Client: What stands out at this site on Cystatin-A/B, from the mussel Mytilus galloprovincialis?

Consultant: An arginine at the end of a helix, within reach of both chains of our antibody Fv. Every structure and outcome we discuss is computed, not measured.

Client: The target sequence is: MMCGGLGNIVDADDDVKVLVEQVRRHLLTGAVNEKTGKNYGKLAALKYGTQVVAGTNYFVKVKSDDGSILHLRIYQPLPHTNQPAELHSVQENKSEEETLTYF

The starting heavy (HC) and light (LC) chains are: VH: QVQLQQPGAELVKPGASVKMSCKASGYTFTSSFITWVKQRPGQGLEWIGDILPAYGTANYNEKFKSKATLTVDTSSSTAYMQLRSLTSEDSAVYYCARVDLGIRGGGAYESYWGQGTSVTVSS VL: DIVLTQSPVSLAVSLGQRATISCRASESVDFNGINWMYWYQQKPGQAPKLLIYRASKLASGIPARFSGSGSRTDFTLTIHPVEADDVATYYCQQQEDSPYTFGGGTKLEIK

In silico complex, binder last:
């Protein structure tokens, strides 16, 4: 099973910000809150990197409205599948300076 | 084609409950939010809440938390809204809509609405 | 709750002219550089139809004579040129913070 490497880390663009909002609305229905046991509110995407898979993994640094920094791994299936993005992993208790890494 | 099918009308008595359906077809039911909107005659639109069928959990406008319950039945691709303790204030048209917030090729955004269910609470 | 105030409540515009509808939010709907403002058209007896998403982006299948602009608290829907098919009520909606509130609506008529 071969995956692409993690690409360069860049500032979040509008597409990634919308992707995080899509996932956040899943959080309101339980997905990330289930993975973390916490009630995170608004999540501001700051930076991200991508990995080519059968689709795309997005590694996104976000800041919640309580000031917490999280790293998210969000899987976006290929566009033709018409499948929504899925939150696959969450790292809590990150620092704002801490670089996104593969996880 | 994407369709959301709602019953046209419900006539109910004060104090009763009503459960209305929103049957989806033409897309993967579990992948998109179903939102519910109220419109009283001659008035504007109010957001009631939404539900993601994949998880079956709902988010509500606080104003409607004691009035409405949103559920889904994924085996029949149907979303439901139950309204309880009906009063004349609940007489309205209730719409369901499929909302897609995701990134799609070309950046296009689509929204599909049912025809609405007219609820009349007779005194 | 974020309150959306639309103006005017109604307007009449000659065919081929410009219609301008305003929506003002009680709090900013800009979150992380995106303005979470949406515009809908509703004709009598029909469900609403999405025109504009995220303030300025045209929804699928909507003609380019519809456009949206604005940021933070002040938003505008522009219809140019106005056609007979545009007789409807127009609503703004914010999706920045729950509950996702609508404006009170603006009726457009042809003079």
């Amino acid at each position: 099973m071969m995956c692409g490497g993690l690409g360069n880390i860049v500032d979040a663009d509008d597409d990634v910000k919308v992707l995080v909002e899509q996932v956040r609305r899943h959080l309101l229905t339980g997905a990330v809150n289930e993975k973390t046991g916490k009630n995170y509110g608004k999540l501001a995407a700051l930076k991200y990197g991508t990995q080519v898979v059968a689709g795309t993994n997005y590694f996104v640094k976000v800041k919640s409205d309580d000031g917490s920094i999280l790293h998210l791994r969000i899987y976006q299936p290929l566009p033709h599948t018409n499948q929504p993005a899925e939150l696959h992993s969450v790292q809590e208790n990150k620092s704002e300076e801490e670089t996104l890494t593969y996880f | 084609q994407v369709q959301l099918q709602q019953p046209g009308a419900e006539l109910v008595k004060p104090g009763a409950s009503v459960k209305m359906s929103c049957k989806a077809s033409g897309y993967t039911f579990t992948s998109s939010f179903i939102t519910w909107v109220k419109q009283r005659p001659g008035q504007g639109l109010e957001w009631i809440g939404d539900i993601l069928p994949a998880y079956g959990t709902a988010n509500y406008n606080e104003k409607f938390k004691s009035k409405a319950t949103l559920t889904v039945d994924t085996s029949s691709s149907t979303a439901y809204m139950q309204l309880r303790s009906l009063t004349s204030e609940d007489s309205a048209v209730y719409y369901c809509a499929r909302v897609d917030l995701g990134i799609r090729g070309g950046g296009a955004y689509e929204s599909y609405w049912g025809q609405g269910t007219s609820v009349t609470v007779s005194s | 709750d974020i309150v959306l105030t639309q103006s005017p409540v109604s307007l009449a515009v000659s065919l081929g002219q410009r219609a301008t509808i305003s929506c003002r939010a009680s709090e900013s709907v800009d979150f992380n550089g995106i303005n979470w403002m949406y515009w809908y058209q509703q004709k009598p007896g029909q469900a609403p139809k999405l025109l504009i998403y995220r303030a300025s982006k045209l929804a699928s299948g909507i003609p380019a004579r519809f456009s949206g602009s604005g940021s933070r608290t002040d938003f505008t829907l522009t219809i140019h040129p106005v056609e007979a098919d545009d007789v409807a009520t127009y609503y703004c909606q914010q999706q920045e913070d729950s509950p996702y509130t609508f404006g009170g609506g603006t009726k457009l008529e042809i003079k």

Consultant: Numbering is sequential along each chain, making that arginine target R25. Binder residues carry HC or LC; unprefixed residues are the target's. Each round is compared with the baseline, the best design so far, and only a predicted gain carries mutations forward.

Client: Round one combines HC L52Q, HC Y55I and LC I34F. Both HC residues touch H26, while the isoleucine meets D14 and K17.

Consultant: A large predicted loss. No reliable binding arrangement emerges, so contacts cannot explain it.

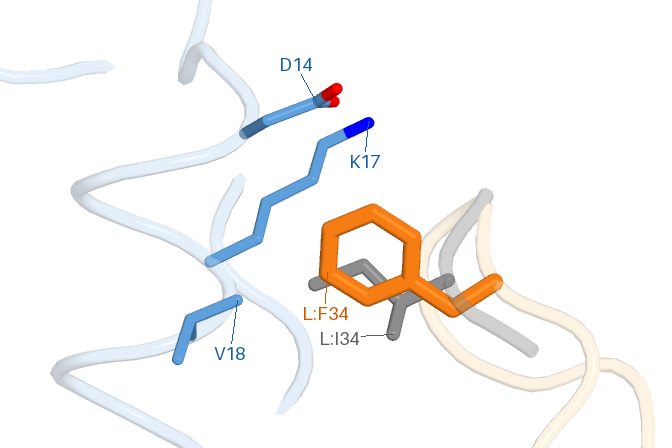
LC I34F near target D14, K17 and V18, with the old side chain gray, the new orange and the target blue. Throughout, dashed lines are the polar contacts of just the one model drawn; only those that persist from model to model count as bonds in the text.

Client: What about LC W36Y, Q95D and Y100L? The tryptophan covers V18 and E21; the other two contact R25.

Consultant: Predicted affinity is lower. The binder shifts, and LC Y36 misses V18. LC D95 pairs with R25 but also approaches E21, where like charges may repel.

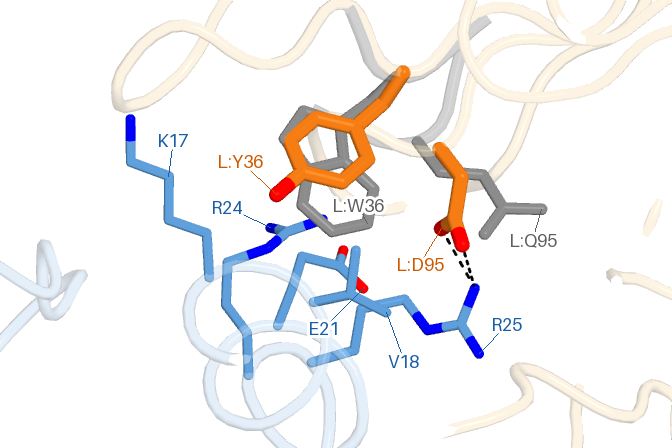
LC Q95D and W36Y beside target V18, E21, R24 and R25.

Client: Next come HC F33K, HC R104Q and LC N32F. The phenylalanine touches R25 and H26, the arginine has no stable partner, and the asparagine hydrogen-bonds with K17 and A45.

Consultant: This scores far below the baseline. The modelled placement is too uncertain to suggest a cause.

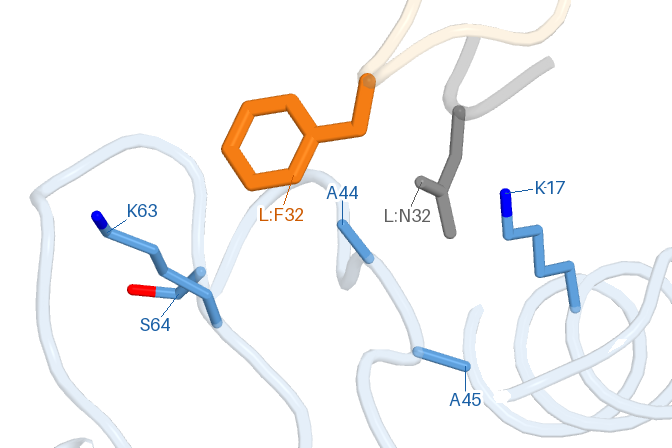
LC N32F with target K17, A44 and A45.

Client: And HC S31N, LC N32D and LC Q95E? The serine grazes N82, the asparagine holds K17 and A45, and the glutamine hydrogen-bonds to R25.

Consultant: Predicted affinity is about level. LC D32 keeps both hydrogen bonds, and the new acids form salt bridges with K17 and R25. The cost of removing water from those charges may offset the benefit.

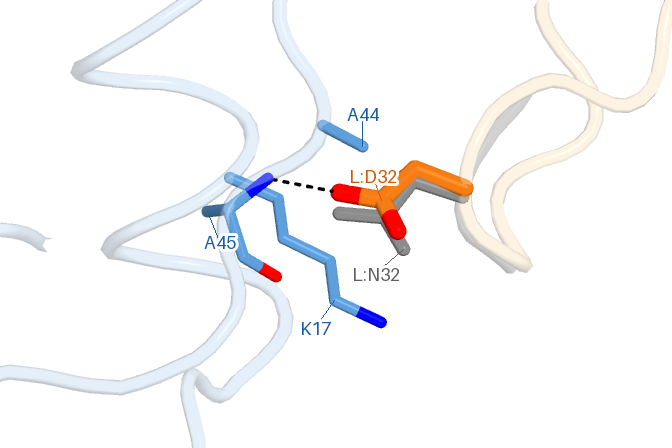
LC N32D with target K17, A44 and A45.

Client: Take LC F31R alone, where the CDR-L1 ring rests against K42, L43 and A44.

Consultant: Little predicted change. The arginine leaves L43 and A44 and pairs with E21, close to positive R24. These effects may cancel.

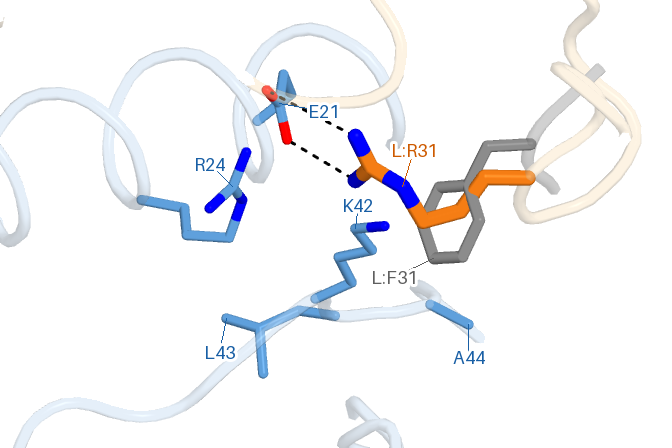
LC F31R among target E21, R24, K42, L43 and A44.

Client: Now HC Y55R, LC F31I and LC E96L. The tyrosine touches H26, the phenylalanine spans K42 to A44, and the glutamate pairs with K42.

Consultant: A predicted loss. HC R55 reaches E34, but LC I31 touches only K42, and leucine cannot keep the K42 salt bridge. The LC losses may outweigh the new pairing.

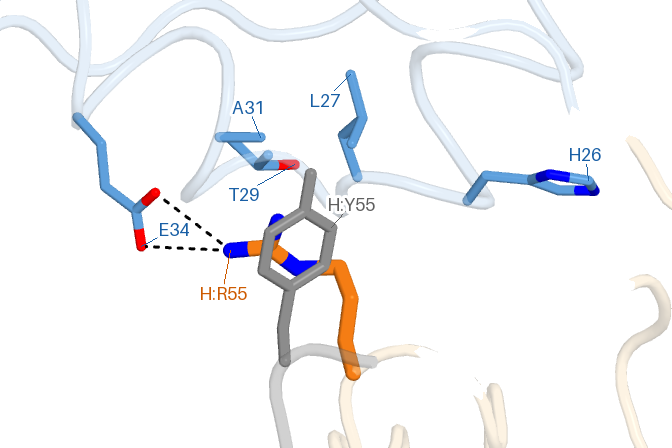
HC Y55R near target H26, L27 and E34.

Client: How about HC F33L, HC Y55L and LC F31D? Those rings meet R25 and H26, H26 alone, and K42 to A44, respectively.

Consultant: Predicted affinity is much lower. The binder moves, both leucines miss H26, and LC D31 sits near E21. Lost packing and repulsion could both contribute.

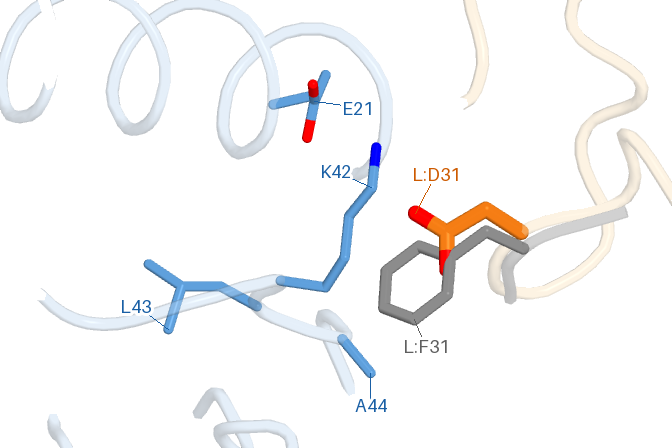
LC F31D with target E21, K42, L43 and A44.

Client: What does HC F33A do by itself, removing the CDR-H1 ring from R25 and H26?

Consultant: It scores above the baseline and replaces it. Alanine only brushes H26, so added contact is not the explanation. Perhaps the ring crowds this loop of the target.

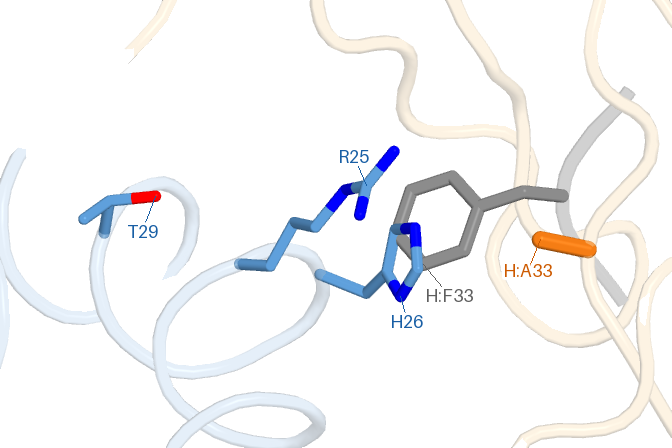
HC F33A beside target R25, H26 and T29.

Client: Then HC S32W, I103V and R104F. The serine has no lasting contact, the isoleucine skims D15, V18, Q22 and Q76, and the arginine skims Q76, P77 and P79.

Consultant: A predicted gain, and all three join the baseline. The binder shifts: HC W32 meets P84, HC A33 meets L27, and HC F104, in CDR-H3, settles against D15, V16, L19 and Y58. Burying nonpolar surface plausibly helps, though the credit cannot be divided.

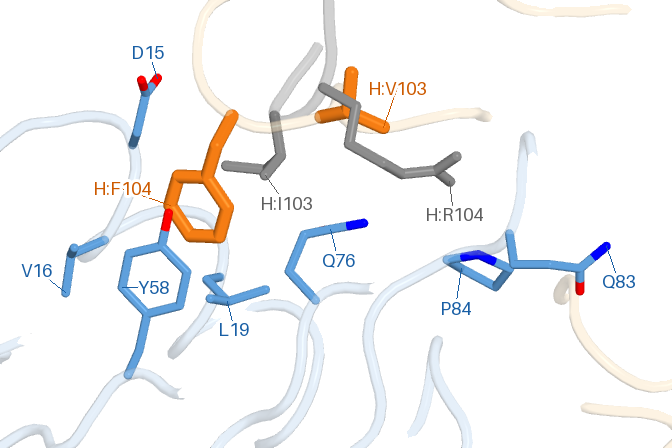
HC R104F and I103V with target D15, V16, L19 and Y58.

Client: What about LC Q95E alone, replacing the CDR-L3 glutamine hydrogen-bonded to R25?

Consultant: It scores below the baseline. A salt bridge to R25 forms, but LC Y100 loses its hydrogen bond there. The value of this charge may depend on its neighbours.

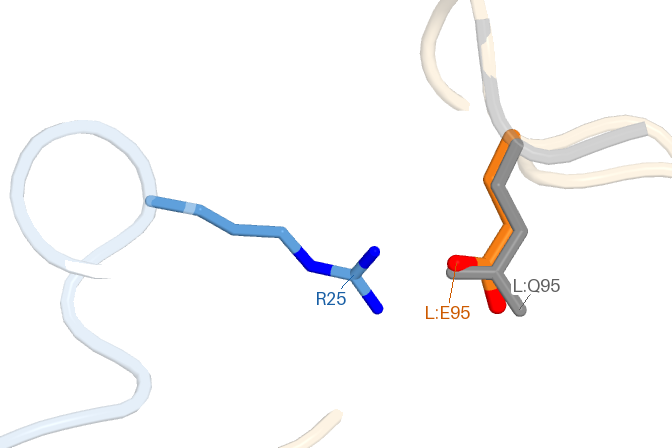
LC Q95E with target R25.

Client: Consider HC D50E, LC I34P and LC Y100S. The aspartate and tyrosine both hold R25; the isoleucine touches D14 and K17.

Consultant: The predicted loss is large. HC E50 hardly reaches R25, LC S100 loses it, and LC P34 leaves D14. Loosening two holds on R25 probably matters.

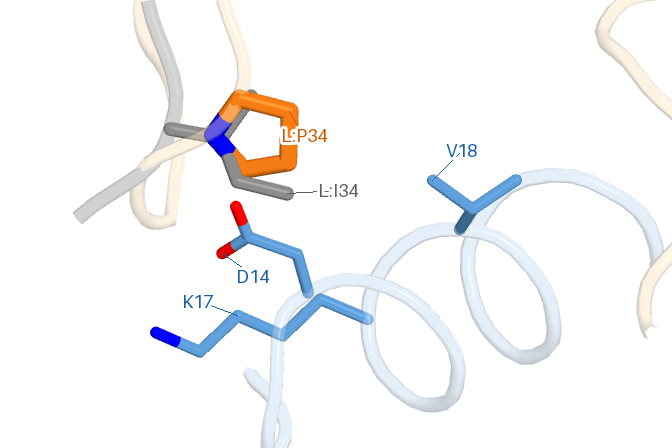
LC I34P near target D14, K17 and V18.

Client: And HC L101R, HC F104L and LC Y100L? The leucine meets Q22 and L27, the phenylalanine D15, V16, L19 and Y58, and the tyrosine R25.

Consultant: Far lower predicted affinity. HC R101 brings positive charge near R25, LC L100 loses that residue, and HC L104 misses V16. Any of these could hurt.

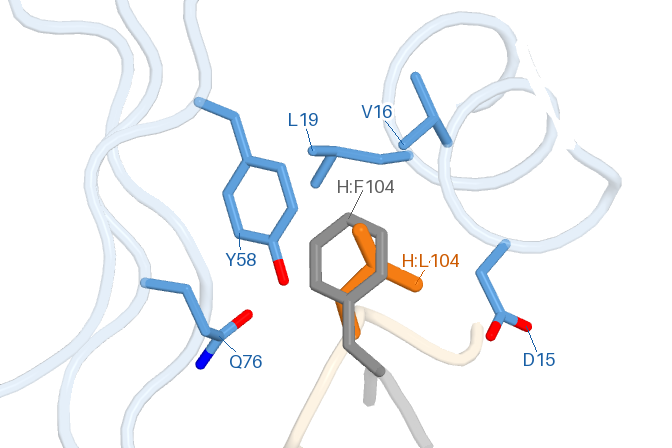
HC F104L with target D15, V16, L19 and Y58.

Client: LC D97S changes a residue with no consistent target contact. What happens?

Consultant: The prediction is essentially unchanged. Serine finds no partner either, which likely explains the tolerance.

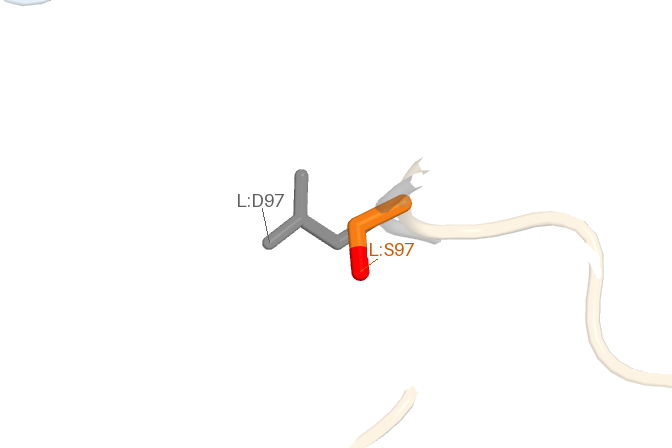
LC D97S, with no target residue close enough to be drawn.

Client: What of HC Y55K? That CDR-H2 tyrosine currently touches H26, T29 and E34.

Consultant: It scores about even with the baseline. Lysine swaps the ring's contacts for a salt bridge with E34, while HC T57 meets H26, apparently a fair trade.

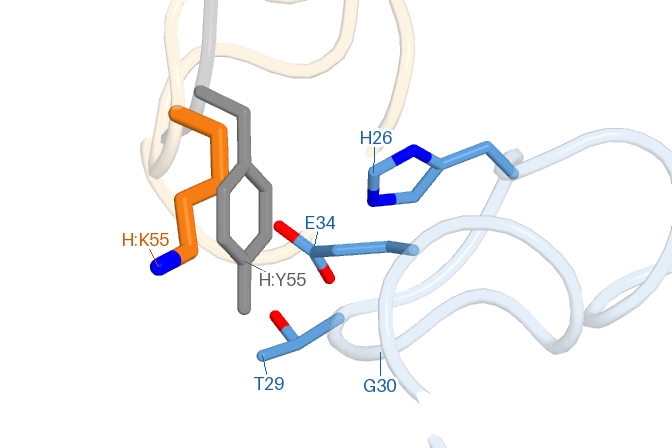
HC Y55K near target H26, T29 and E34.

Client: Next, HC V99F, HC L101P and LC Q95E. The valine has no regular partner, the leucine touches Q22 and L27, and the glutamine hydrogen-bonds to R25.

Consultant: Predicted affinity is higher, making this the baseline. HC P101 meets V18 and Q22, HC V103 now contacts D15, V18 and L19, and LC E95 pairs with R25. HC F99 stays off the target. Since the glutamate alone is a predicted loss, the HC mutations may reshape CDR-H3 to fit the helix.

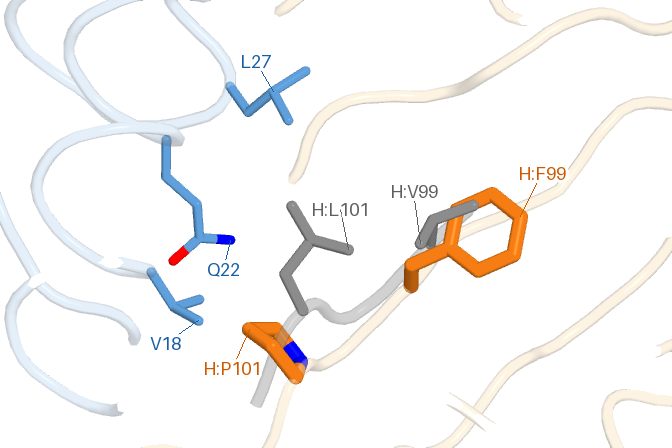
HC L101P and V99F with target V18, Q22 and L27.

Client: And LC N32V? The asparagine lies against K17 and A44, bonding to K17 through its own backbone and to the backbone of A45.

Consultant: That single mutation brings a large predicted loss. Valine keeps the K17 and A44 contacts but cannot hydrogen-bond to A45, and HC D50 loses its R25 salt bridge. The A45 bond, which aspartate preserves, probably anchors the loop.

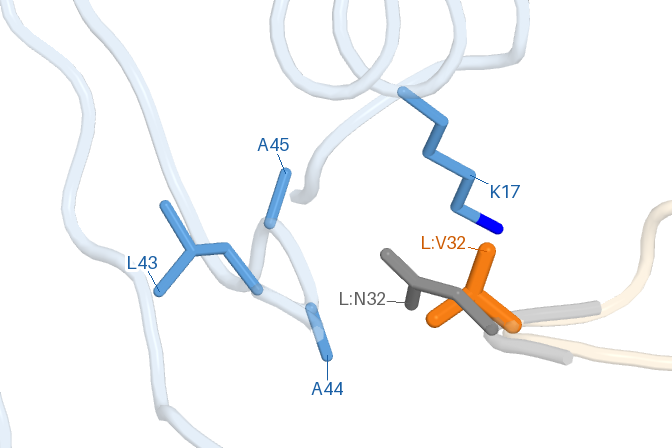
LC N32V with target K17, A44 and A45.

Client: How do HC L52M, LC N32H and LC Y100W fare? The leucine touches L27 and L28, the asparagine K17, A44 and A45, and the tyrosine hydrogen-bonds to R25.

Consultant: They score well below the baseline. HC M52 moves to H26, and the hydrogen bonds to A45 and R25 disappear. Larger side chains may not preserve the geometry those bonds need.

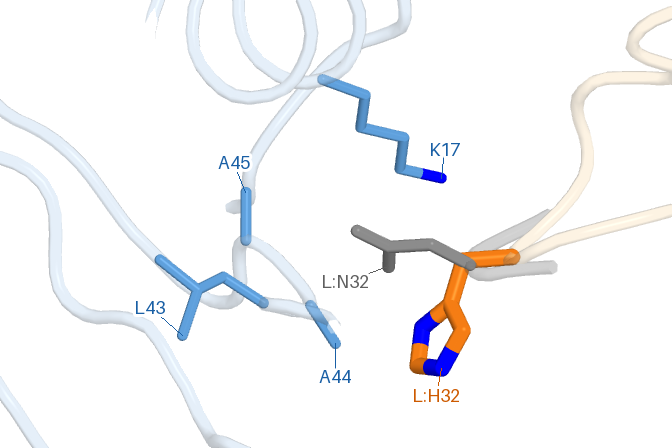
LC N32H with target K17, A44 and A45.

Client: What about HC V103A, HC F104L and LC E95Y? The valine covers D15, V18 and L19, the phenylalanine D15, V16, L19 and Y58, and the glutamate pairs with R25.

Consultant: Predicted affinity falls sharply. HC A103 loses contact, HC L104 misses V16, and R25 loses its salt bridges to both LC position 95 and HC D50. Thinner packing and lost charge pairing probably share the blame.

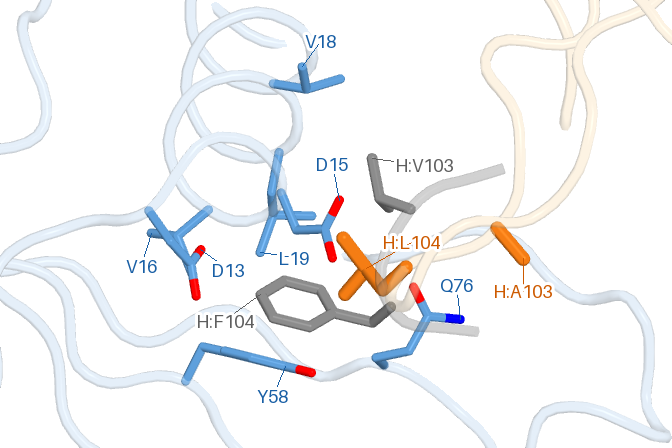
HC F104L and V103A with target D15, V16, V18, L19 and Y58.

Client: Which design comes out best overall?

Consultant: The round fifteen design, carrying HC S32W, F33A, V99F, L101P, I103V and R104F, plus LC Q95E. Its predicted affinity is far higher than the start's, and its modelled interface is confident.

Its sequences are: VH: QVQLQQPGAELVKPGASVKMSCKASGYTFTSWAITWVKQRPGQGLEWIGDILPAYGTANYNEKFKSKATLTVDTSSSTAYMQLRSLTSEDSAVYYCARFDPGVFGGGAYESYWGQGTSVTVSS VL: DIVLTQSPVSLAVSLGQRATISCRASESVDFNGINWMYWYQQKPGQAPKLLIYRASKLASGIPARFSGSGSRTDFTLTIHPVEADDVATYYCQQEEDSPYTFGGGTKLEIK

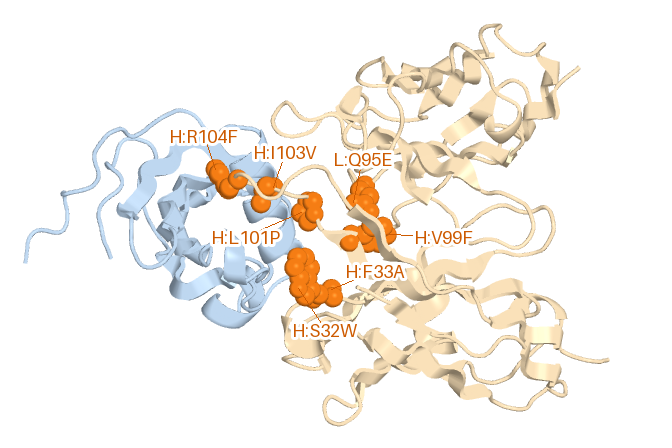
The whole final complex, with the target pale blue, the binder pale orange and side chains differing from the start as orange spheres.

Client: So what does this target want from a binder?

Consultant: The predictions favor surrounding R25 with HC D50, LC Y100 and, alongside the altered CDR-H3, LC E95. They favor a short polar side chain at LC 32 to bond with the A45 backbone, and alanine over phenylalanine at HC 33. Nonpolar HC P101, V103 and F104 suit the helix from D15 to Q22, with HC W32 against P84, though that evidence comes from combined mutations.

LC F31R, LC D97S and HC Y55K look tolerated. The patterns to avoid are losing the A45 bond and, less certainly, shrinking HC 103 or 104, replacing LC Y100, or placing like charges near R25 or E21. An extra salt bridge alone is no assurance of a predicted gain.